Designing a minibinder against a RICIN domain-containing protein from Nostoc

The surface that the binder covers is a broad stretch of strands and loops, where hydrophobic side chains and accessible backbone lie among lysines and glutamines. It belongs to a RICIN domain-containing protein from Nostoc, and the sequence shown may be just one domain of that protein. The 65-residue binder lays an extended loop and a strand across this surface, with two helices alongside. All the structures and effects described here come from computational prediction, and real binding may differ.

Target sequence: MASTLLTPGTHYYLINKESGKALDVVAHSKVDGANVQQWTKNQGENQQWLVQDAGNGTFNLINKESGKALDVVAHSKIDGANVQQWTKNQGENQQWLVQDAGNGTFNLINKESGKAL

Starting binder sequence: MKKKKLIVDDKSGGATLIILSEEEENAFNPDSPEEYEIFLKLNKAAREKGLTLKEYLELLKKAKE

Here is the predicted structure of the unmutated complex.
């Protein structure tokens, strides 16, 4: 159901509904380990994410500007684990379930940890 | 906890996300919580008709002419 709203090859802004802010790679970084934050939407390519099918009912989210994947730091499985960008690999810490949250909104759930963004 | 930093956890059920394509941004450009709510309603109506948001907004514009 959620997957029918995501077109492979299309870039998306990912907006926190409560704050109105976009998922954003800090400082337009193109390096591994750069933090991902929420920031005022500004049409920057560091706020645009490509959805790629990971092949097991999950997706990789690839930053348009850097080409790097949304990643839970150090394969952490604990609450409060940081989210960063990192060179795309096959790690489940870079694989995300898109869960329907109702009214056309979604949650992102990390495949490895089961934790929500 | 660091300012503006994103984390994962399971206590809050996670952030509720709006997924906004570049085409949808160009067609409507929501910039406030109120405008995001309007976007969600329009986008739902468009999808129920098998249309993109842009196509739906154009249809509504022609219907008012």
């Amino acid at each position: 159901m959620a997957s029918t709203l995501l077109t492979p090859g299309t870039h998306y802004y990912l907006i926190n509904k409560e704050s109105g802010k976009a998922l954003d790679v800090v400082a337009h970084s193109k390096v591994d380990g750069a933090n991902v934050q929420q920031w005022t939407k500004n049409q920057g390519e560091n706020q645009q994410w490509l959805v790629q099918d990971a092949g097991n009912g999950t997706f990789n989210l690839i930053n348009k500007e850097s080409g790097k994947a949304l990643d839970v730091v150090a394969h952490s499985k604990i609450d409060g684990a940081n989210v960063q960008q990192w060179t795309k690999n096959q790690g489940e810490n870079q694989q995300w379930l898109v869960q329907d949250a109702g009214n056309g909104t979604f949650n992102l759930i990390n495949k490895e940890s089961g934790k929500a963004l | 906890m660091k300012k503006k930093k994103l984390i994962v956890d399971d206590k809050s059920g996670g952030a509720t996300l709006i997924i906004l394509s570049e085409e949808e941004e160009n067609a409507f450009n929501p910039d406030s919580p109120e405008e995001y709510e309007i976007f969600l309603k329009l986008n739902k109506a468009a999808r129920e008709k098998g249309l993109t948001l842009k196509e739906y907004l154009e249809l509504l514009k022609k219907a008012k002419e």

Each step makes substitutions in the binder and is compared with the parent sequence, meaning the best design up to that point.

What happens when K4N and D9N put two asparagines in the binder's opening loop? K4 makes only a backbone hydrogen bond with target Q38, while D9 packs against target D79 and pairs with the backbone of A116. The result is a predicted gain, and this becomes the parent sequence. N4 keeps the backbone bond, adds a hydrogen bond to target K21 and packs against Q38 and W39, while N9 retains the old contacts. Each substitution may relieve repulsion between like charges, near K21 and D79 respectively, but their contributions cannot be separated.

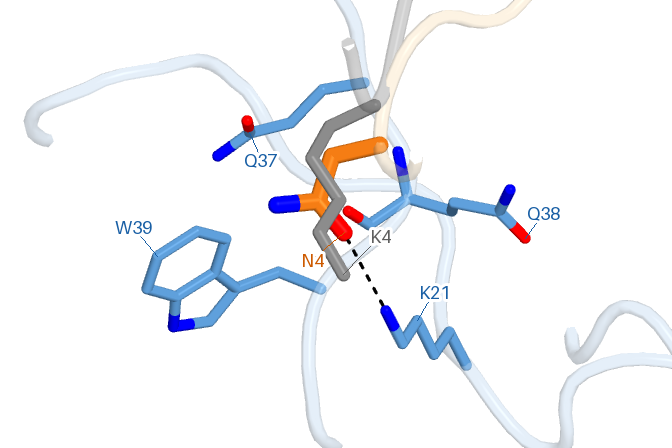
K4N beside target K21, Q37, Q38 and W39, with the old side chain in gray, the new one in orange and the target's residues in blue. Throughout, dashed lines are the polar contacts of just the one model drawn; the description keeps to bonds found in a majority of the models.

How does the binder respond to N4R, V8L and L17K together? N4 has the contacts just described, V8 nestles among target V72, A81, W96, K115, A116 and L117, and L17, on the binder's strand, touches target L108. By the model, this variant is far less likely to bind, and it is dropped. No reliable placement emerges, so we can only infer causes: arginine near target K21, crowding at position 8, or a lysine charge on a hydrophobic surface.

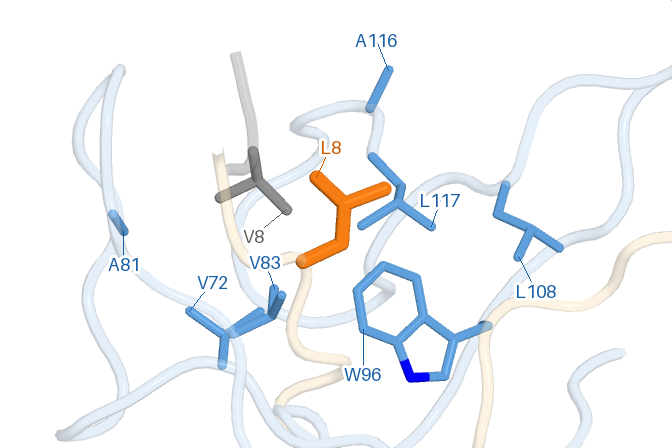
V8L, with the variant laid onto the earlier design's pose, near target V72, A81, W96 and L117.

What does E22D do at the start of the first helix? E22 forms a salt bridge with target K64 and a backbone bond with H11. Predicted affinity is essentially unchanged, and the parent sequence stays. The shorter aspartate keeps the backbone bond but loses the salt bridge, suggesting that this charge pair contributes little.

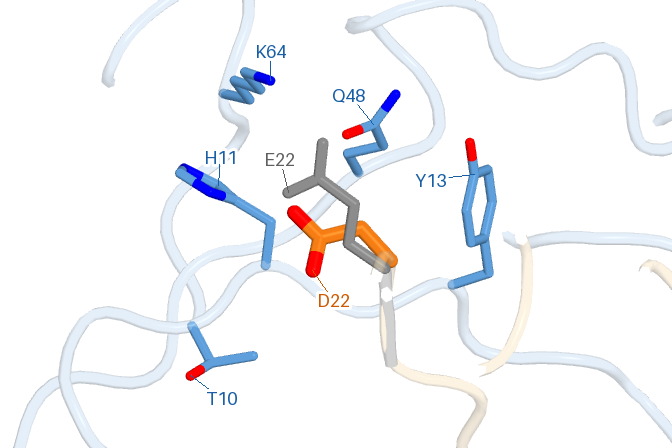
E22D near target H11, Y13 and K64.

And P30R, in the loop between the helices? The backbone of P30 accepts a hydrogen bond from target K41. This substitution is predicted to destabilize the complex and is set aside. R30 finds no lasting partner, binder L20 loses its packing on target Y13 and K41, and binder E22 loses its backbone bond. Proline's rigidity may help hold this region in place.

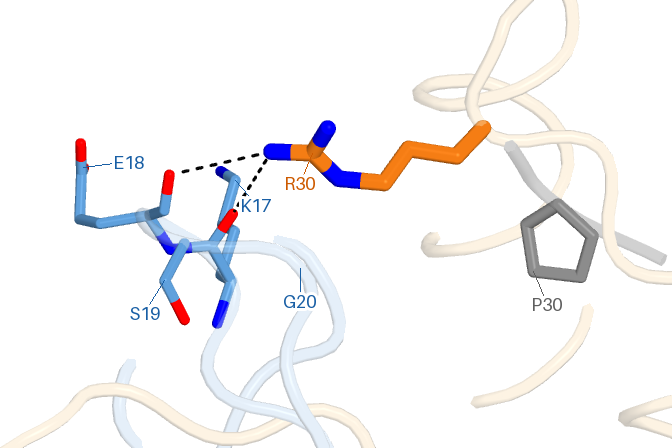
P30R, with the old binder laid onto the new pose, near target K17, E18, S19 and G20.

What follows from L17W on the binder's strand? L17 pairs with the backbone of target F106 and packs only against L108. The substitution is expected to enhance affinity and joins the parent sequence. Tryptophan keeps those contacts, reaches target L14, I15, N16, L23 and L117, and hydrogen bonds to the backbone of L117. Its broad ring probably fills space that leucine leaves empty, while its ring NH offers a donor that leucine lacks.

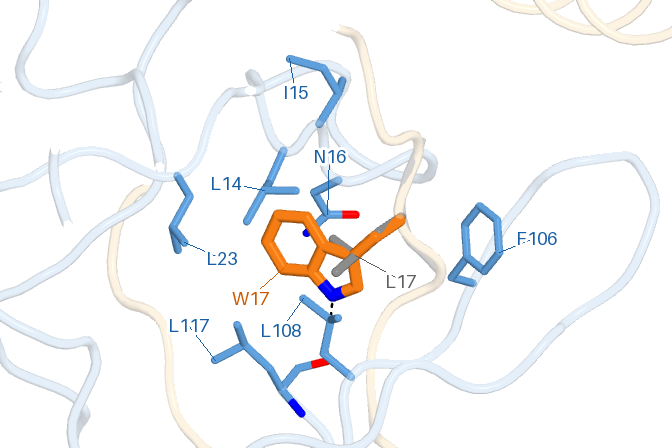
L17W among target L14, I15, N16, L23, F106, L108 and L117.

Now what about two alanines, V8A and E22A? V8 occupies the pocket around target V72 and W96, and E22 touches target H11 and pairs with K64. The variant ranks worse and is not kept. Both alanines preserve their backbone bonds, but A22 loses its side-chain contacts and A8 packs only on target K115. Since losing the K64 bridge mattered little earlier, the emptied pocket is the likelier cause.

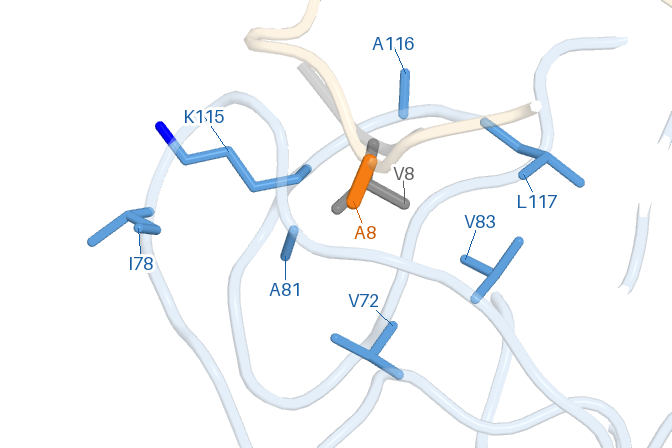
V8A near target V72, A81, K115, A116 and L117.

What if the tryptophan changes places, through W17L and P30W? W17 spans the hydrophobic patch from target L14 to L117, and P30 bonds to target K41. The model gives a large predicted loss, so the parent sequence stands. L17 packs only on target N16 and L108. W30 leans on K41 without the hydrogen bond, and binder L20 and E22 lose the same contacts as with P30R. Both substitutions plausibly contribute, since each position has already proved sensitive.

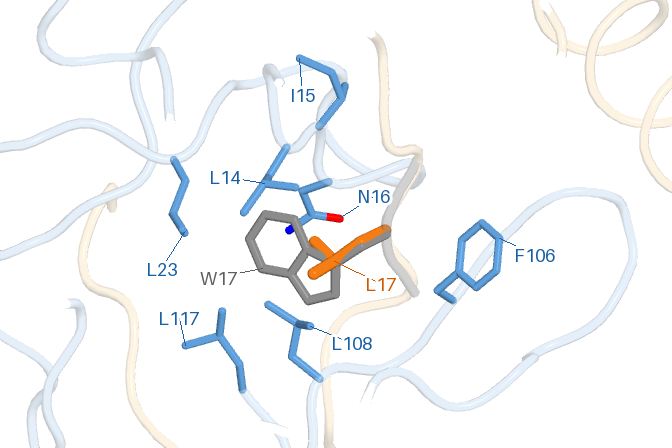
W17L near target L14, L23, F106, L108 and L117.

How much does R47K matter in the second helix? R47 only grazes target L5. The two designs rank about equally, and arginine stays. Lysine makes the same glancing contact, as we might expect when one long positive side chain replaces another at the rim.

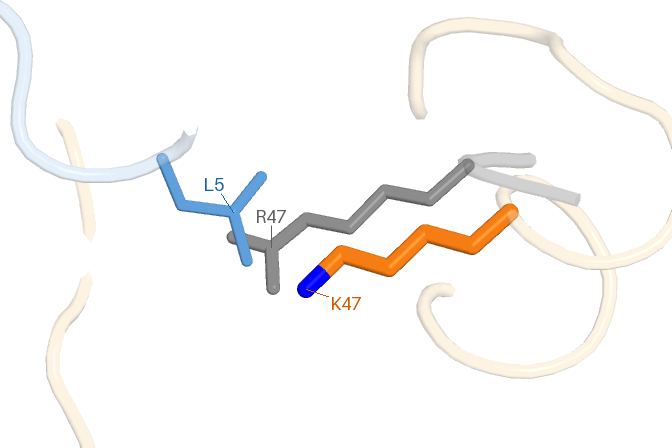
R47K beside target L5.

Where do K3L, V8Y and T16Q take us? K3 has a backbone bond to target Q38, V8 fills its pocket, and T16 packs on target K17 and T105 while bonding through its backbone to K17 and E18. The combination is expected to reduce affinity and is discarded. L3 merely brushes target Q37, Q16 loses the E18 bond, and Y8 skims the pocket's edge without valine's backbone bonds. Tyrosine is probably too bulky here, although the other substitutions may share the cost.

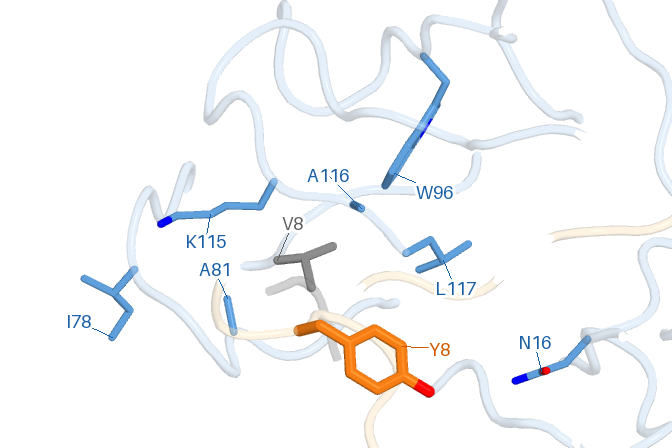
V8Y near target A81, W96, K115, A116 and L117.

What comes of L20M, farther along the strand? L20 pairs with the backbone of target Y13 and packs against Y13 and K41. Methionine is predicted to stabilize the complex and is carried forward. It retains these contacts and also reaches target I15, while binder E25 gains packing on target Q43. A longer, unbranched side chain may follow this surface more closely.

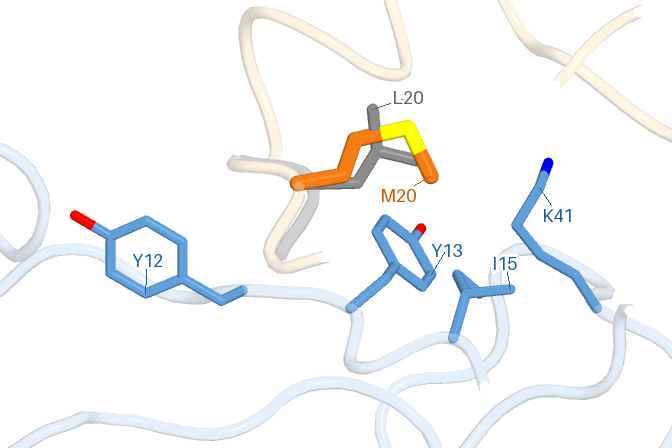
L20M beside target Y12, Y13, I15 and K41.

What is the effect of T16P with N43K? T16 contacts target K17, E18 and T105, whereas N43, in the second helix, has no consistent partner. The prediction hardly moves, and neither substitution is adopted. K43 also stays clear of the target. P16 keeps its K17 contacts but loses the others, and neighbouring binder A15 loses its backbone bonds to target N107 and L117. These bonds seem dispensable in this setting.

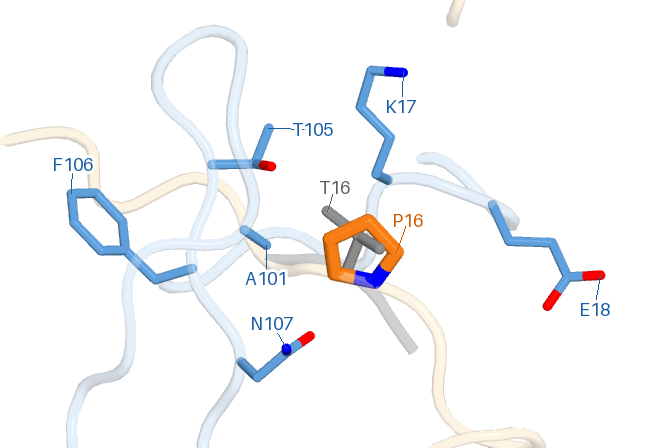
T16P near target K17, E18, T105 and N107.

What does N4L do on its own? N4 hydrogen bonds to target K21, pairs with the backbone of Q38 and packs on Q38 and W39. The leucine variant is less likely to bind, by the model, so asparagine remains. L4 packs on target L23, Q37, Q38 and L117, and its backbone now pairs with V36, while binder L6 shifts toward target V72. The loop appears to slide along the surface, and the new packing apparently fails to make up for the arrangement it displaces.

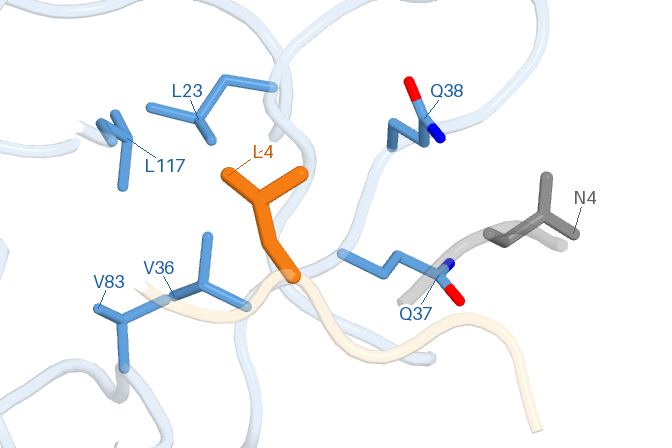
N4L, with the old binder laid onto the new pose, near target L23, V36, Q37, Q38 and L117.

How do N4D, L6V and T16P fare as a group? N4 bonds to target K21, binder L6 rests on target Q37 and Q38, and T16 touches target K17, E18 and T105. They bring a predicted loss and are left behind. D4 forms a salt bridge with K21 but stops packing on Q38, V6 additionally reaches target L23, V83 and L117, and P16 again costs the bonds to E18 and those of binder A15. Proline was tolerated before, which points toward position 4 or 6, but the contacts do not clearly explain the result.

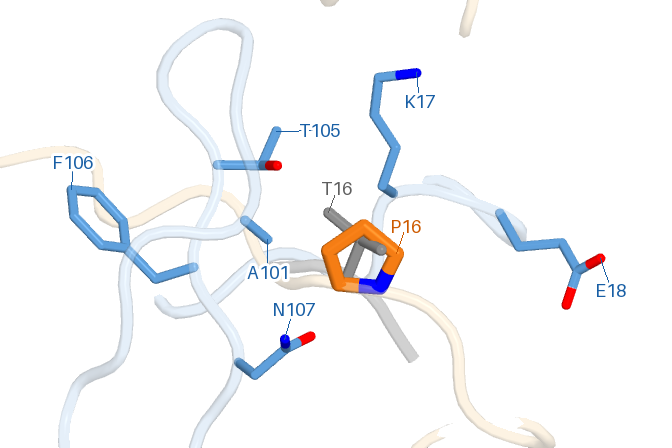
T16P near target K17, E18, A101 and T105.

What happens when V8A is paired with N43K? V8 sits against target V72, W96 and their neighbours, and N43 lacks a regular contact. The pair is expected to reduce affinity, leaving the parent sequence in place. A8 keeps its backbone bonds to target G80 and A81 but loses all its packing, and K43 gains nothing. As N43K appeared in a neutral step, suspicion again falls on the underfilled pocket.

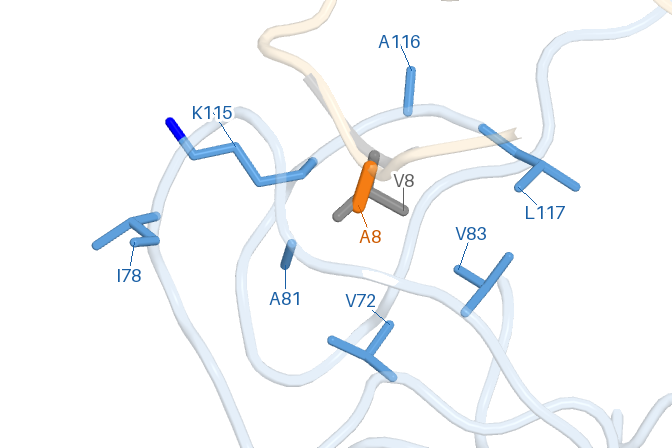
V8A near target V72, A81, V83 and L117.

What about N9V and Y36F? N9 pairs with the backbone of target A116, and Y36, in the second helix, packs on target I15, G20 and K41. Predicted binding is about level, and the parent sequence is retained. Both new residues reproduce those contacts, so the amide and the hydroxyl seem unnecessary. Binder M20 loses its packing on target I15 and K41, a caution against explaining its earlier gain by one contact.

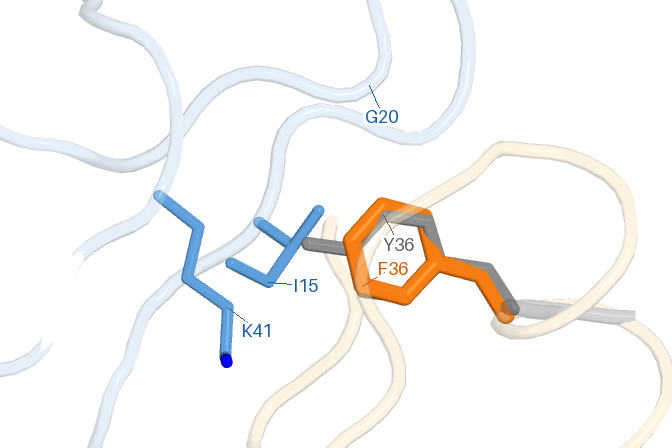
Y36F beside target I15, G20 and K41.

What do M1G, I7S and D31N do together? M1 has no settled contact, I7 packs on target G80 and A81, and D31 forms a salt bridge with target K41. This design ranks better and becomes the parent sequence. G1 remains free, S7 packs only on G80, N31 hydrogen bonds to K41, and binder D10 gains a salt bridge with target K115. A smaller residue at position 7 may let the loop settle differently, but the contacts offer no clear explanation and no single substitution can take the credit.

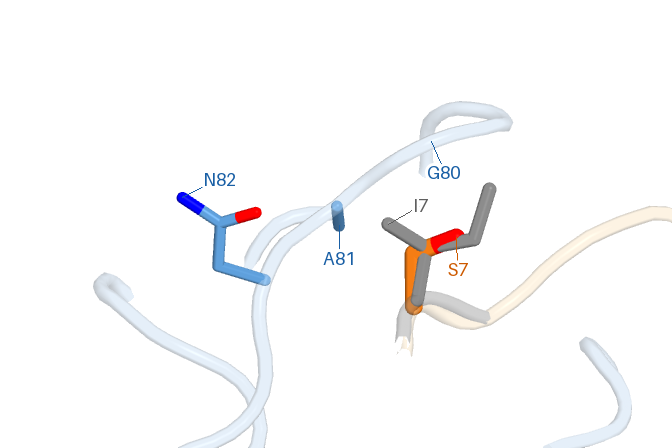
I7S beside target G80, A81 and N82.

How does T16E sit just before the binder's strand? T16 pairs with the backbone of target K17 and hydrogen bonds to E18. There is no appreciable predicted change, so threonine stays. E16 keeps the backbone pairing but trades the E18 bonds for packing on target A101 and T105 and a hydrogen bond to T105. The exchange appears to be roughly even.

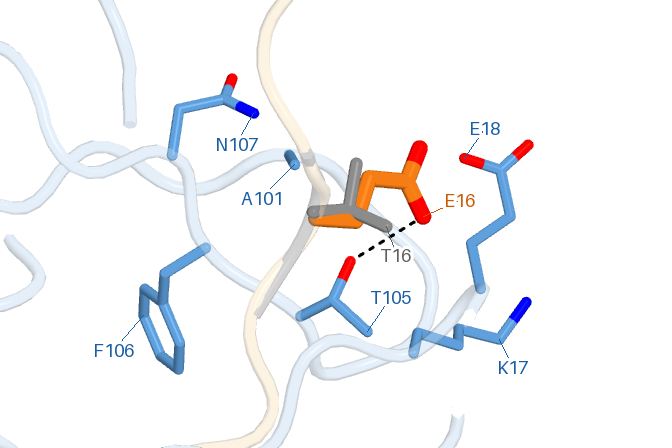
T16E near target K17, E18, A101 and T105.

What results from W17L, Y36H and R47D? W17 covers its hydrophobic patch, Y36 lies on target I15, G20 and K41, and R47 touches target L5. The variant ranks far worse and is rejected. The model cannot place it with confidence, so there are no new contacts to read. Losing tryptophan is a likely contributor, though the more polar ring at 36 and the charge reversal at 47 may add to it.

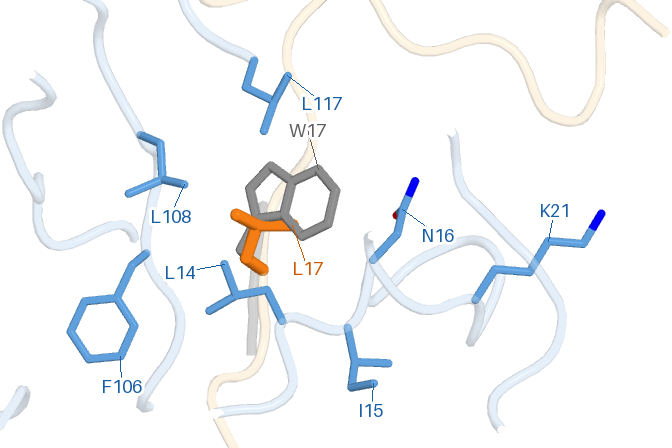
W17L near target L14, I15, N16, F106, L108 and L117.

And N4K, W17L and S21T? N4 engages target K21, Q37, Q38 and W39, W17 fills its patch, and S21 rests on target Y12. Together they are predicted to destabilize the complex severely, and none is kept. K4 retains only its backbone bond and L17 packs only on target L108, while T21 keeps Y12 and adds target T10. The two reversions undo contacts gained earlier and probably account for most of the loss.

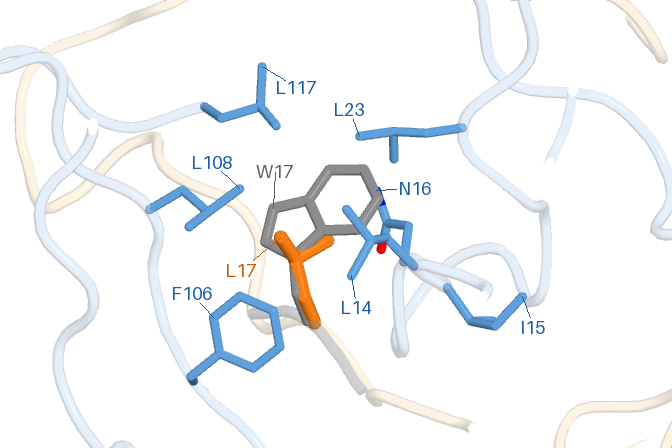
W17L near target L14, I15, L23, L108 and L117.

The best design overall carries M1G, K4N, I7S, D9N, L17W, L20M and D31N. It ranks far better than the starting binder, and its interface is predicted with confidence.

Final binder sequence: GKKNKLSVNDKSGGATWIIMSEEEENAFNPNSPEEYEIFLKLNKAAREKGLTLKEYLELLKKAKE

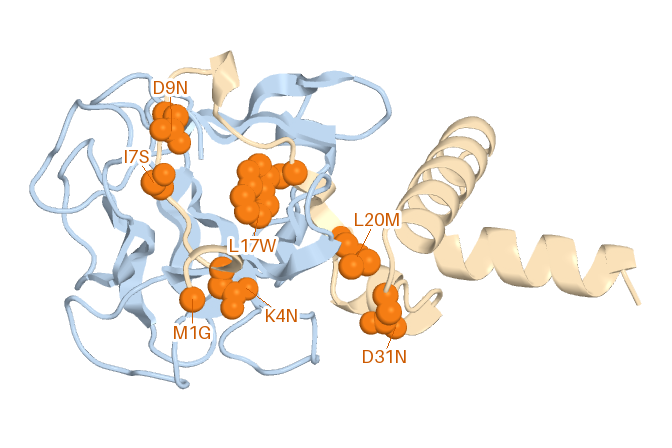
The whole final complex, with the target in pale blue, the binder in pale orange and the side chains that differ from the start as orange spheres.

So what does this target want from a binder? The predictions favor an extended chain that pairs with the target's backbone and carries well-fitted hydrophobic side chains. Binder position 17 has the clearest case for a large aromatic, with tryptophan reaching target L14, L23, L108 and L117. Position 8 favors a compact valine in the pocket by target V72 and W96, and position 20 prefers methionine to leucine beside target Y13 and I15. Around these anchors, the predictions favor a neutral asparagine at 4 near target K21 and Q38, proline at 30 by target K41, and tyrosine or phenylalanine at 36. Positions 9, 16, 22, 43 and 47 tolerate at least some changes.

The predictions argue against shrinking or enlarging the valine at 8, giving up the tryptophan at 17, replacing the proline at 30, or putting leucine or a charge at 4, though much of that evidence comes from combined substitutions. They also give little reason to pursue salt bridges at the rim at the expense of a close fit at the anchors.